# Antibody substitutions against a Rhizobium amidase immunity protein

The target is a type VI secretion system amidase immunity protein from Rhizobium: MRRLIFATFMCTISSIAIAGDDQKLEELTTAFINASYASLSAAYFCRDGIGVDSYLKVRKAVEAGLVNITGNVDVARKIMDEWEKKMARDPLYKSPKVTADKCSDLLMERYHKLDAAFDAIANRKNTR

The starting binder, an antibody Fv, is the first running best: VH: QITLKESGPTLVKPTQTLTLTCTFSGFSLSSFTTGVSWIRQPPGKALEWLASIYANDYKSYNPSLKSRLTVTKDTSKNQVVLTMTNMDPVDTATYYCARLYLLTFDYWGQGTLVTVSS VL: DIQMTQSPSSLSTSVGDRVTITCRASQDIRDYLAWYQQKPGKAPKLLIYDASTLQSGVASRFSGSGSGTDFTFTISSLQPEDVATYFCQQYFSSPYTFGQGTKLEIK

The two are predicted to dock like this:
């Protein structure tokens, strides 16, 4: 709980730095960053059930999305490293007890939310 | 399939502004995984990344050239445009556009040679 | 900026030979390294990404290895169509930077 709250707070700070004075863009950016972590953490949690290749694909997509949103490869790299360190140290992820079916459902849900969050940002920035 | 093609002038005088258009097909700038980039190669020298643009209109530039570069897109036309100001003979190079996919350049245009001379 | 240094700058060898090209980064880039092939007058072609992952549709005689600062590109058995310039590229940090290239020829 406290680690999730701290991660959300850090993502919110990052969203303010990205969005500038646009409060709506700040809200959408926060939603994308939160959806990115939700997708990455679900894939990591499920890595034994879905396979390491599937985790690595989600990791790549999330990293690419963070580069896209932050506008900075170095910042995106730091966020990814921070998230992976937190997951690797969390007892929740050391011995996950999840079925393959539950993992597939979770990952599909998280991907759809991530994709929708990006679309909202793109639509906001492209309305000119 | 996926193709990109560069178009624009092949001869530019020093101090002029170069404008190049990348027209692509087989994909669109609609996903968070995908962008379009400009890369140049002076004759006999290494490739140099210039700029990238993504679906959400995020842009990034090579810091050494940032003051001279502008990249824009027209999503409805599948086009990306590079503008480079104050051209100099050292900017003579083949200019490529490429698809940026998952942080790598997986498809490239054939390139266009731009010569800068008096 | 991260400098990418390739060795050798040119190489001439025979069909069927094993070819090895090295790339050194001026700082740790983990596995954020790609290899490209460029034939004269043609666009570059992505062969390998993430240091060792073969791009879809690329022949299995091509491989890559390494991490950190030292990377190796290998052609297990040189074919006539492999005559080209090969170069590495890092995407660990902006600006993205390329090696100077290795020109490969057949004796």
């Amino acid at each position: 709980m406290r680690r999730l709250i701290f991660a959300t707070f850090m993502c919110t700070i990052s969203s303010i730095a990205i969005a500038g004075d646009d409060q709506k863009l700040e809200e959408l950016t926060t939603a994308f960053i939160n959806a990115s972590y939700a997708s990455l953490s679900a894939a990591y949690f499920c890595r034994d059930g879905i396979g390491v290749d599937s985790y690595l694909k989600v990791r790549k997509a999330v990293e690419a999305g963070l580069v896209n949103i932050t506008g900075n490869v170095d910042v995106a790299r730091k966020i990814m490293d921070e998230w992976e360190k937190k997951m690797a140290r969390d007892p929740l992820y050391k011995s996950p007890k999840v079925t393959a079916d539950k993992c597939s459902d979770l990952l599909m849900e998280r991907y759809h939310k991530l994709d929708a969050a990006f679309d909202a940002i793109a639509n906001r920035k492209n309305t000119r | 399939q996926i193709t990109l093609k560069e178009s624009g002038p092949t001869l530019v005088k020093p101090t002029q502004t170069l404008t190049l258009t990348c027209t692509f097909s087989g994909f669109s700038l609609s996903s968070f995984t995908t962008g379009v980039s400009w890369i140049r190669q002076p004759p006999g020298k290494a490739l140099e990344w210039l700029a990238s643009i993504y679906a959400n209109d995020y842009k990034s530039y090579n810091p050494s050239l940032k003051s001279r570069l502008t990249v824009t897109k027209d999503t409805s036309k599948n086009q990306v445009v590079l503008t480079m100001t104050n051209m100099d003979p050292v900017d003579t190079a083949t200019y490529y556009c490429a698809r940026l996919y998952l942080l790598t350049f997986d498809y490239w245009g054939q390139g266009t040679l731009v010569t800068v001379s008096s | 900026d991260i400098q990418m240094t390739q060795s050798p700058s040119s190489l001439s060898t025979s069909v069927g030979d094993r070819v090895t090209i090295t790339c050194r980064a001026s700082q740790d880039i983990r596995d954020y390294l790609a290899w490209y092939q460029q034939k004269p007058g043609k666009a570059p072609k992505l062969l390998i990404y993430d240091a060792s992952t073969l791009q879809s549709g690329v022949a299995s005689r091509f491989s890559g290895s390494g991490s950190g600062t030292d990377f190796t590109f290998t052609i297990s058995s040189l074919q006539p169509e492999d005559v080209a310039t090969y170069f590495c590229q890092q995407y660990f940090s902006s600006p993205y930077t390329f090696g100077q290239g290795t020109k490969l020829e057949i004796k």

Binder residues carry H: or L: for the heavy or light chain, target residues have no prefix, and numbering is sequential along each chain.

The site is mostly helical. The heavy chain covers a largely nonpolar surface including A61, A64, V67 and F118, alongside polar N68. The light chain faces charged residues, including K60, E63, D74, R77 and D81. All structures and outcomes here are computed, and none is confirmed by experiment.

## Step 1: H:N56F and L:S93N

Are H:N56F and L:S93N likely to make the binder stickier? No, predicted binding is about unchanged, and neither is kept.

H:F56 gives up a hydrogen bond to N68 and lies against I69, F118 and I121. L:N93 bonds to R77 instead of D74. These trades may balance out.

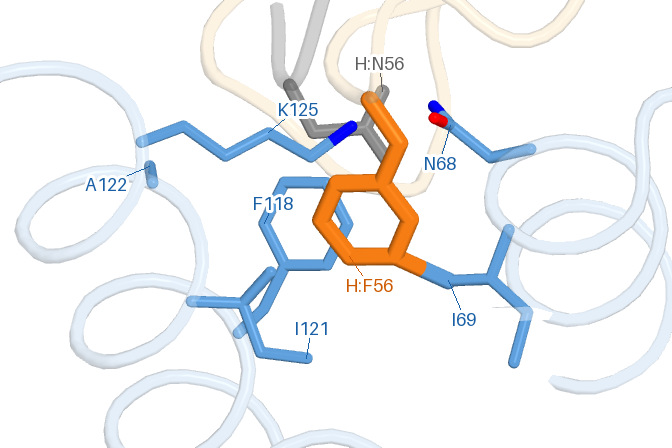
H:N56F near N68, I69 and F118, with the old side chain gray, the new one orange and target residues blue. The close-ups each come from a single predicted structure, whose polar contacts are dashed; some don't hold up in repeat predictions, and the text doesn't count them.

## Step 2: L:R30Y

With L:R30Y, would the binder hold on more firmly? No, far less firmly, the prediction says.

L:R30 forms a salt bridge with D81, despite lying near positive R59. Tyrosine cannot supply that charge, a plausible cause, though the variant has no reliable modelled placement.

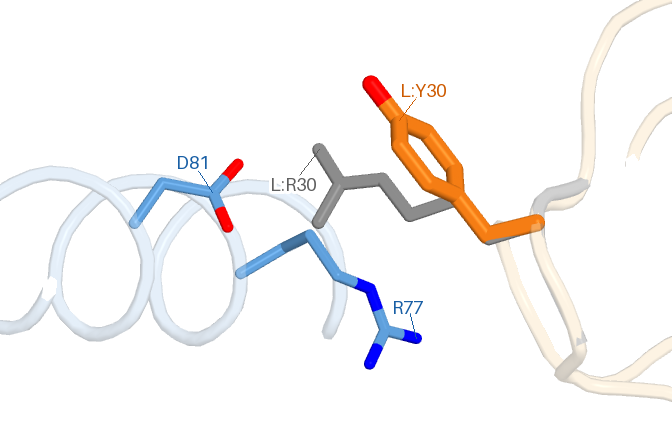
L:R30Y laid onto the earlier pose, beside R77 and D81.

## Step 3: H:L103F and L:D50Y

Do H:L103F and L:D50Y leave binding intact? No, they are predicted to impair it severely.

H:L103 rests on E63, A64 and V67, while L:D50 pairs with K60. The new contacts are uncertain. Crowding by phenylalanine, loss of the salt bridge, or both could be responsible.

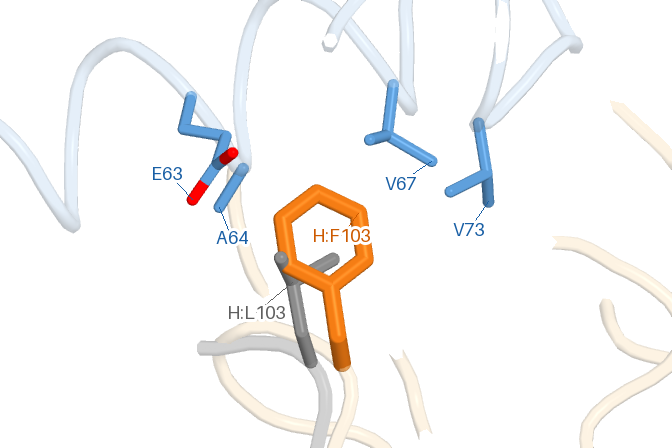
H:L103F laid onto the earlier pose, among E63, A64, V67 and V73.

## Step 4: H:L103A and L:S93D

If H:L103A and L:S93D were made, would binding suffer? Yes, predicted binding suffers greatly.

No trustworthy pose emerges. Alanine probably covers less of A64 and V67 than leucine, and aspartate would put a negative charge beside D74, the serine's hydrogen-bond partner. Neither effect is isolated.

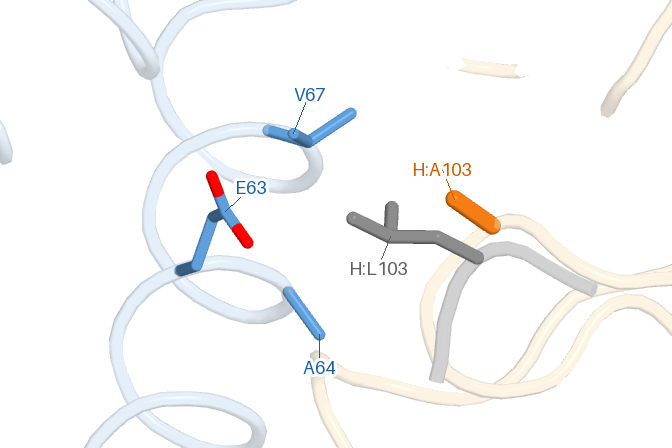
H:L103A laid onto the earlier pose, facing E63, A64 and V67.

## Step 5: L:F92E and L:S93N

Is the variant with L:F92E and L:S93N likely to gain or lose affinity? It is likely to lose a great deal.

L:F92 lies against R77 and bonds to it through the backbone; the variant's contacts are unresolved. Since L:S93N is tolerated in step 1, suspicion falls on losing the ring, although the accompanying substitution differs.

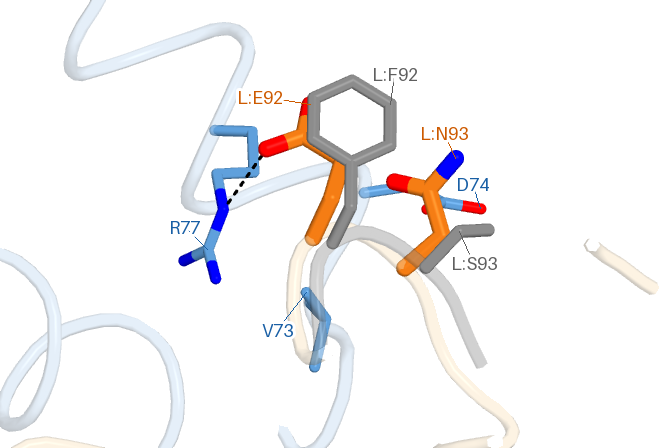
L:F92E and L:S93N near V73, D74 and R77.

## Step 6: H:Y58G

Is H:Y58G likely to make the binder stickier? Yes, likely much stickier, and it becomes the running best.

The tyrosine touches N68 and G71 and bonds to the G71 backbone. Glycine only grazes N68 and K125, and H:N56 loses a hydrogen bond to N68. These losses do not explain the gain; perhaps the loop settles more easily without the ring.

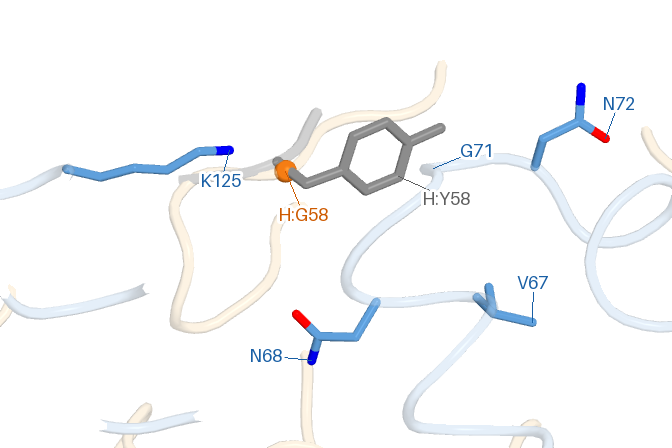
H:Y58G beside N68, G71 and K125.

## Step 7: H:F32T

Given H:F32T, would the binder grip more firmly? No, it is expected to grip less firmly.

H:F32 nestles among the target's F32, A61, G65, Y111, L114 and F118. Threonine retains packing only with the two target phenylalanines. New backbone hydrogen bonds to G65 and N68 apparently cannot make up for an underfilled hydrophobic pocket.

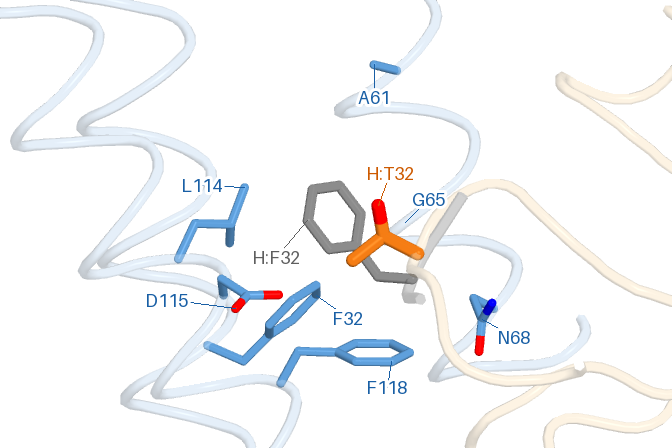
H:F32T among the target's F32, A61, L114 and F118.

## Step 8: L:S93M

Does L:S93M leave binding intact? No, it impairs predicted binding.

Serine's hydrogen bond to D74 disappears, and methionine merely brushes V73, D74 and R77. This charged patch seems to prefer a hydrogen-bonding partner, which asparagine still provides in step 1.

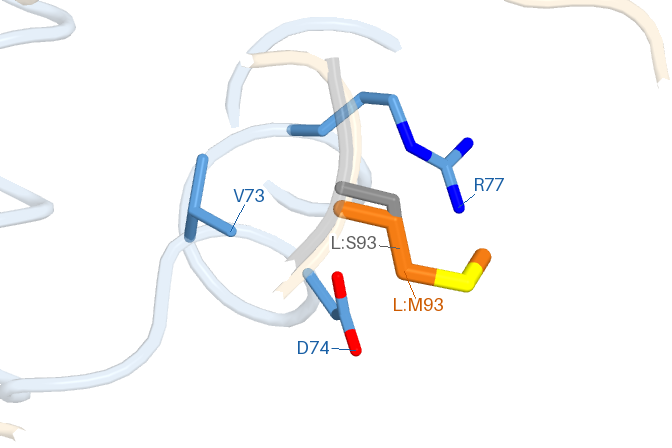
L:S93M facing V73, D74 and R77.

## Step 9: L:S94Y

If L:S94Y were made, would binding suffer? No, it is predicted to hold steady, and the running best stands.

Serine hardly reaches the target, whereas tyrosine leans on N72 and V73. However, L:Y32 and L:Y91 lose contacts with R77, possibly cancelling any benefit.

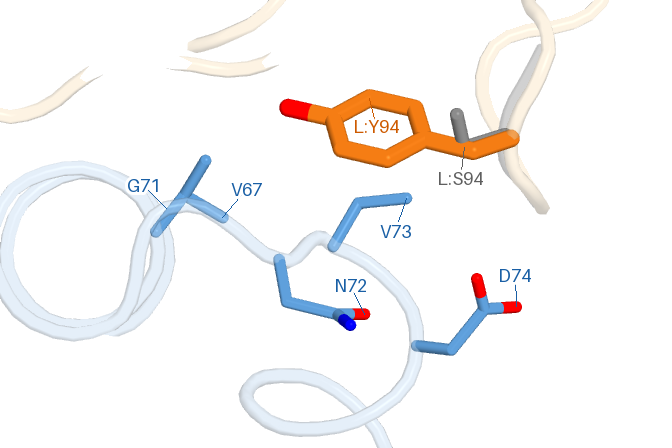
L:S94Y near N72, V73 and D74.

## Step 10: H:F32W and L:S94F

Should H:F32W with L:S94F gain or lose affinity? Likely neither; predicted affinity holds, and the pair is not carried forward.

Tryptophan preserves phenylalanine's pocket contacts and adds a hydrogen bond to D115, while L:F94 reaches N72 and V73. The pocket appears to accept a larger aromatic, though the added contacts bring no net advantage.

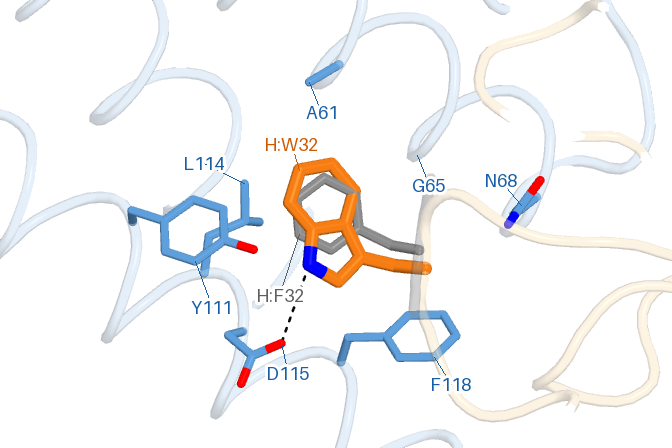
H:F32W among Y111, L114, D115 and F118.

## Step 11: H:L102W and L:S93R

Are H:L102W and L:S93R likely to make the binder stickier? No, likely far less sticky.

H:L102 sits against K60 and A61, and L:S93 bonds to D74. Both replacements are much larger and might crowd the interface, but the variant cannot be placed reliably and neither can be singled out.

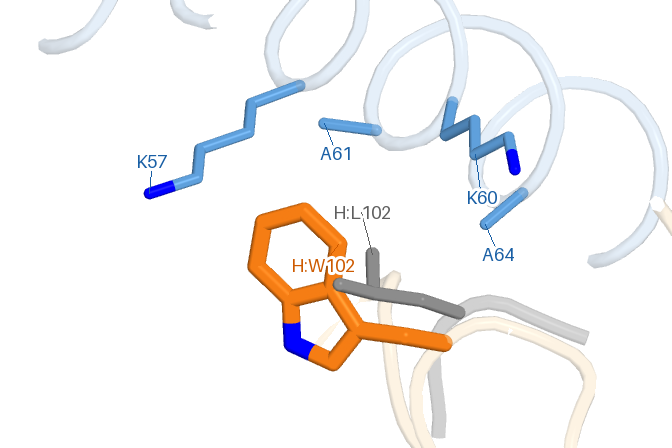
H:L102W beside K57, K60, A61 and A64.

## Step 12: L:S94L

With L:S94L, would the binder hold on more firmly? No, its modelled hold is about as firm as before, so serine stays.

Leucine turns a glancing contact with V73 into packing, while L:Y91 loses its backbone bond to R77. As with tyrosine, extra bulk here seems to buy nothing.

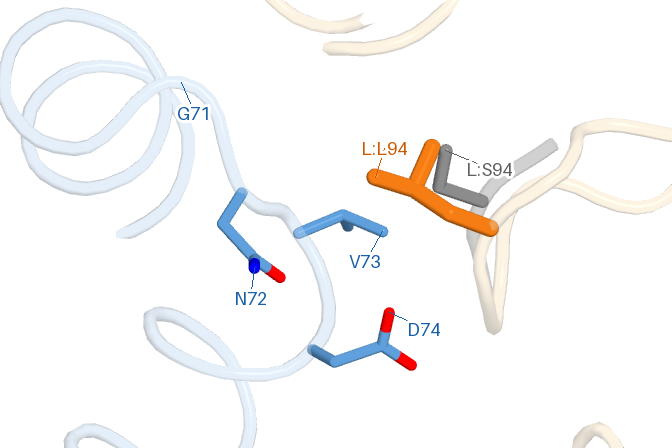
L:S94L near N72, V73 and D74.

## Step 13: H:N56A

Does H:N56A leave binding intact? Yes, and it improves predicted binding, joining H:Y58G in the running best.

Alanine gives up asparagine's side-chain bond to the N68 backbone, but bonds to N68 through its own backbone and touches I69 as well as F118. H:S31 and H:F32 gain backbone bonds to N68 and G65, respectively. The smaller residue may let both loops seat better.

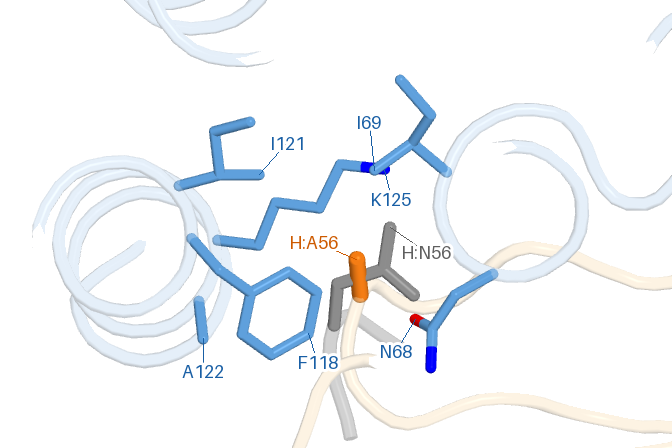
H:N56A beside N68, I69, F118 and K125.

## Step 14: H:S30G and H:L103R

If H:S30G and H:L103R were made, would binding suffer? Yes, computed binding falls sharply.

H:30 scarcely meets F118 and D119 in either form. H:R103 gains a salt bridge to E63 and trades V67 for V73, while other binder residues lose contacts with K60, G65 and R77. A long, charged side chain probably suits this spot poorly, though glycine could also loosen its own loop.

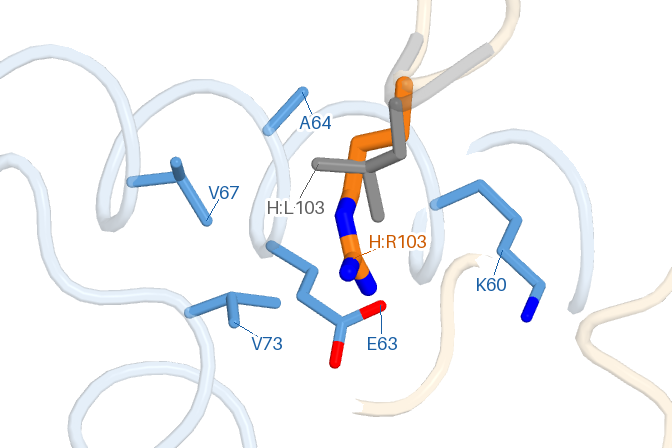
H:L103R among E63, A64, V67 and V73.

## Step 15: H:S31M and L:R30K

Is the variant with H:S31M and L:R30K likely to gain or lose affinity? It is likely to lose affinity.

H:M31 keeps the backbone bond to N68, L:K30 keeps the salt bridge to D81, and H:T33 gains contact with A61. The contacts leave the decline unexplained, and either substitution could cause it.

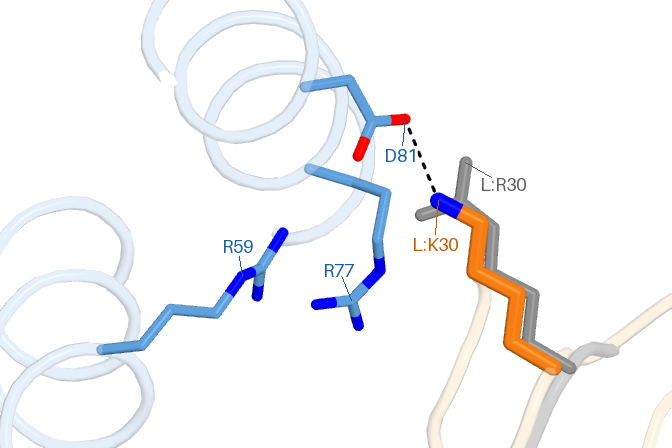
L:R30K near R59, R77 and D81.

## Step 16: H:A56S and H:G58R

Given H:A56S and H:G58R, would the binder grip more firmly? Yes, a firmer grip is predicted, and both enter the running best.

Serine keeps alanine's packing against I69 and F118 and adds hydrogen bonds to N68. Where glycine bonds backbone to backbone with N68, arginine lies along I69 and T70 and bonds to the I69 backbone. These gains may outweigh two lost light-chain contacts with R77, but the credit cannot be divided.

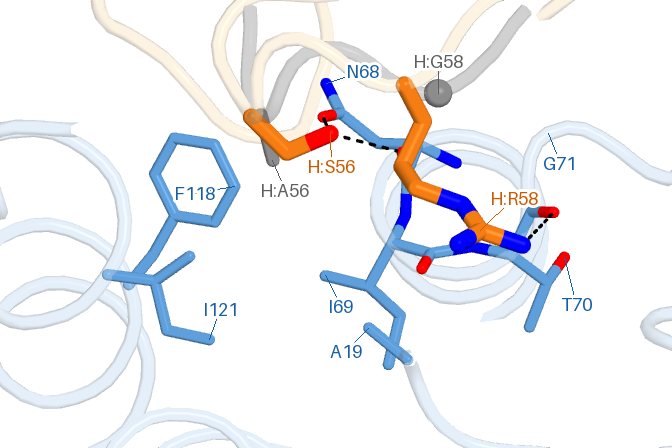
H:A56S and H:G58R beside N68, I69, T70 and F118.

## The design with H:N56S and H:Y58R

The overall best carries H:N56S and H:Y58R relative to the start and is predicted to bind far better, with a confidently modelled interface: VH: QITLKESGPTLVKPTQTLTLTCTFSGFSLSSFTTGVSWIRQPPGKALEWLASIYASDRKSYNPSLKSRLTVTKDTSKNQVVLTMTNMDPVDTATYYCARLYLLTFDYWGQGTLVTVSS VL: DIQMTQSPSSLSTSVGDRVTITCRASQDIRDYLAWYQQKPGKAPKLLIYDASTLQSGVASRFSGSGSGTDFTFTISSLQPEDVATYFCQQYFSSPYTFGQGTKLEIK

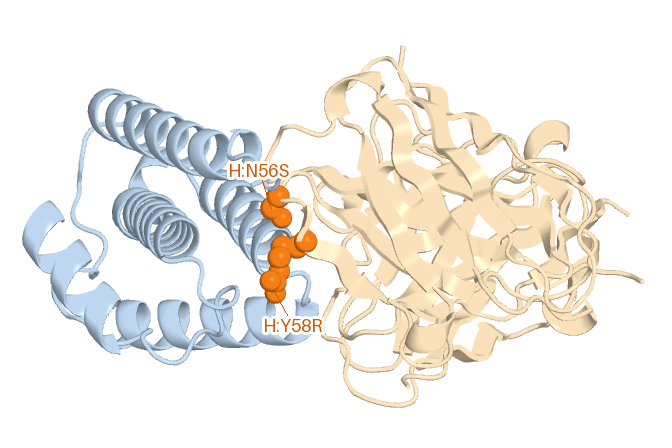
The whole complex, target pale blue and binder pale orange, with H:N56S and H:Y58R as orange spheres.

## What this target wants from a binder

The predictions favor an aromatic at H:32 for the pocket lined by Y111, L114 and F118. Near N68 and I69, they favor a small residue at H:56 and replacing tyrosine at H:58. Glycine serves there, but H:S56 with H:R58 does best. Leucines appear to suit H:102 and H:103: every variant changing them fares far worse, although each carries a second substitution.

On the charged side, the favored designs keep L:R30 for D81, L:Y32 for R59 and E63, L:D50 for K60, L:F92 against R77, and small, polar L:S93 for D74. Enlarging L:94 offers no predicted gain. The predictions argue against shrinking H:F32, removing the salt bridges, or putting a long side chain at L:93.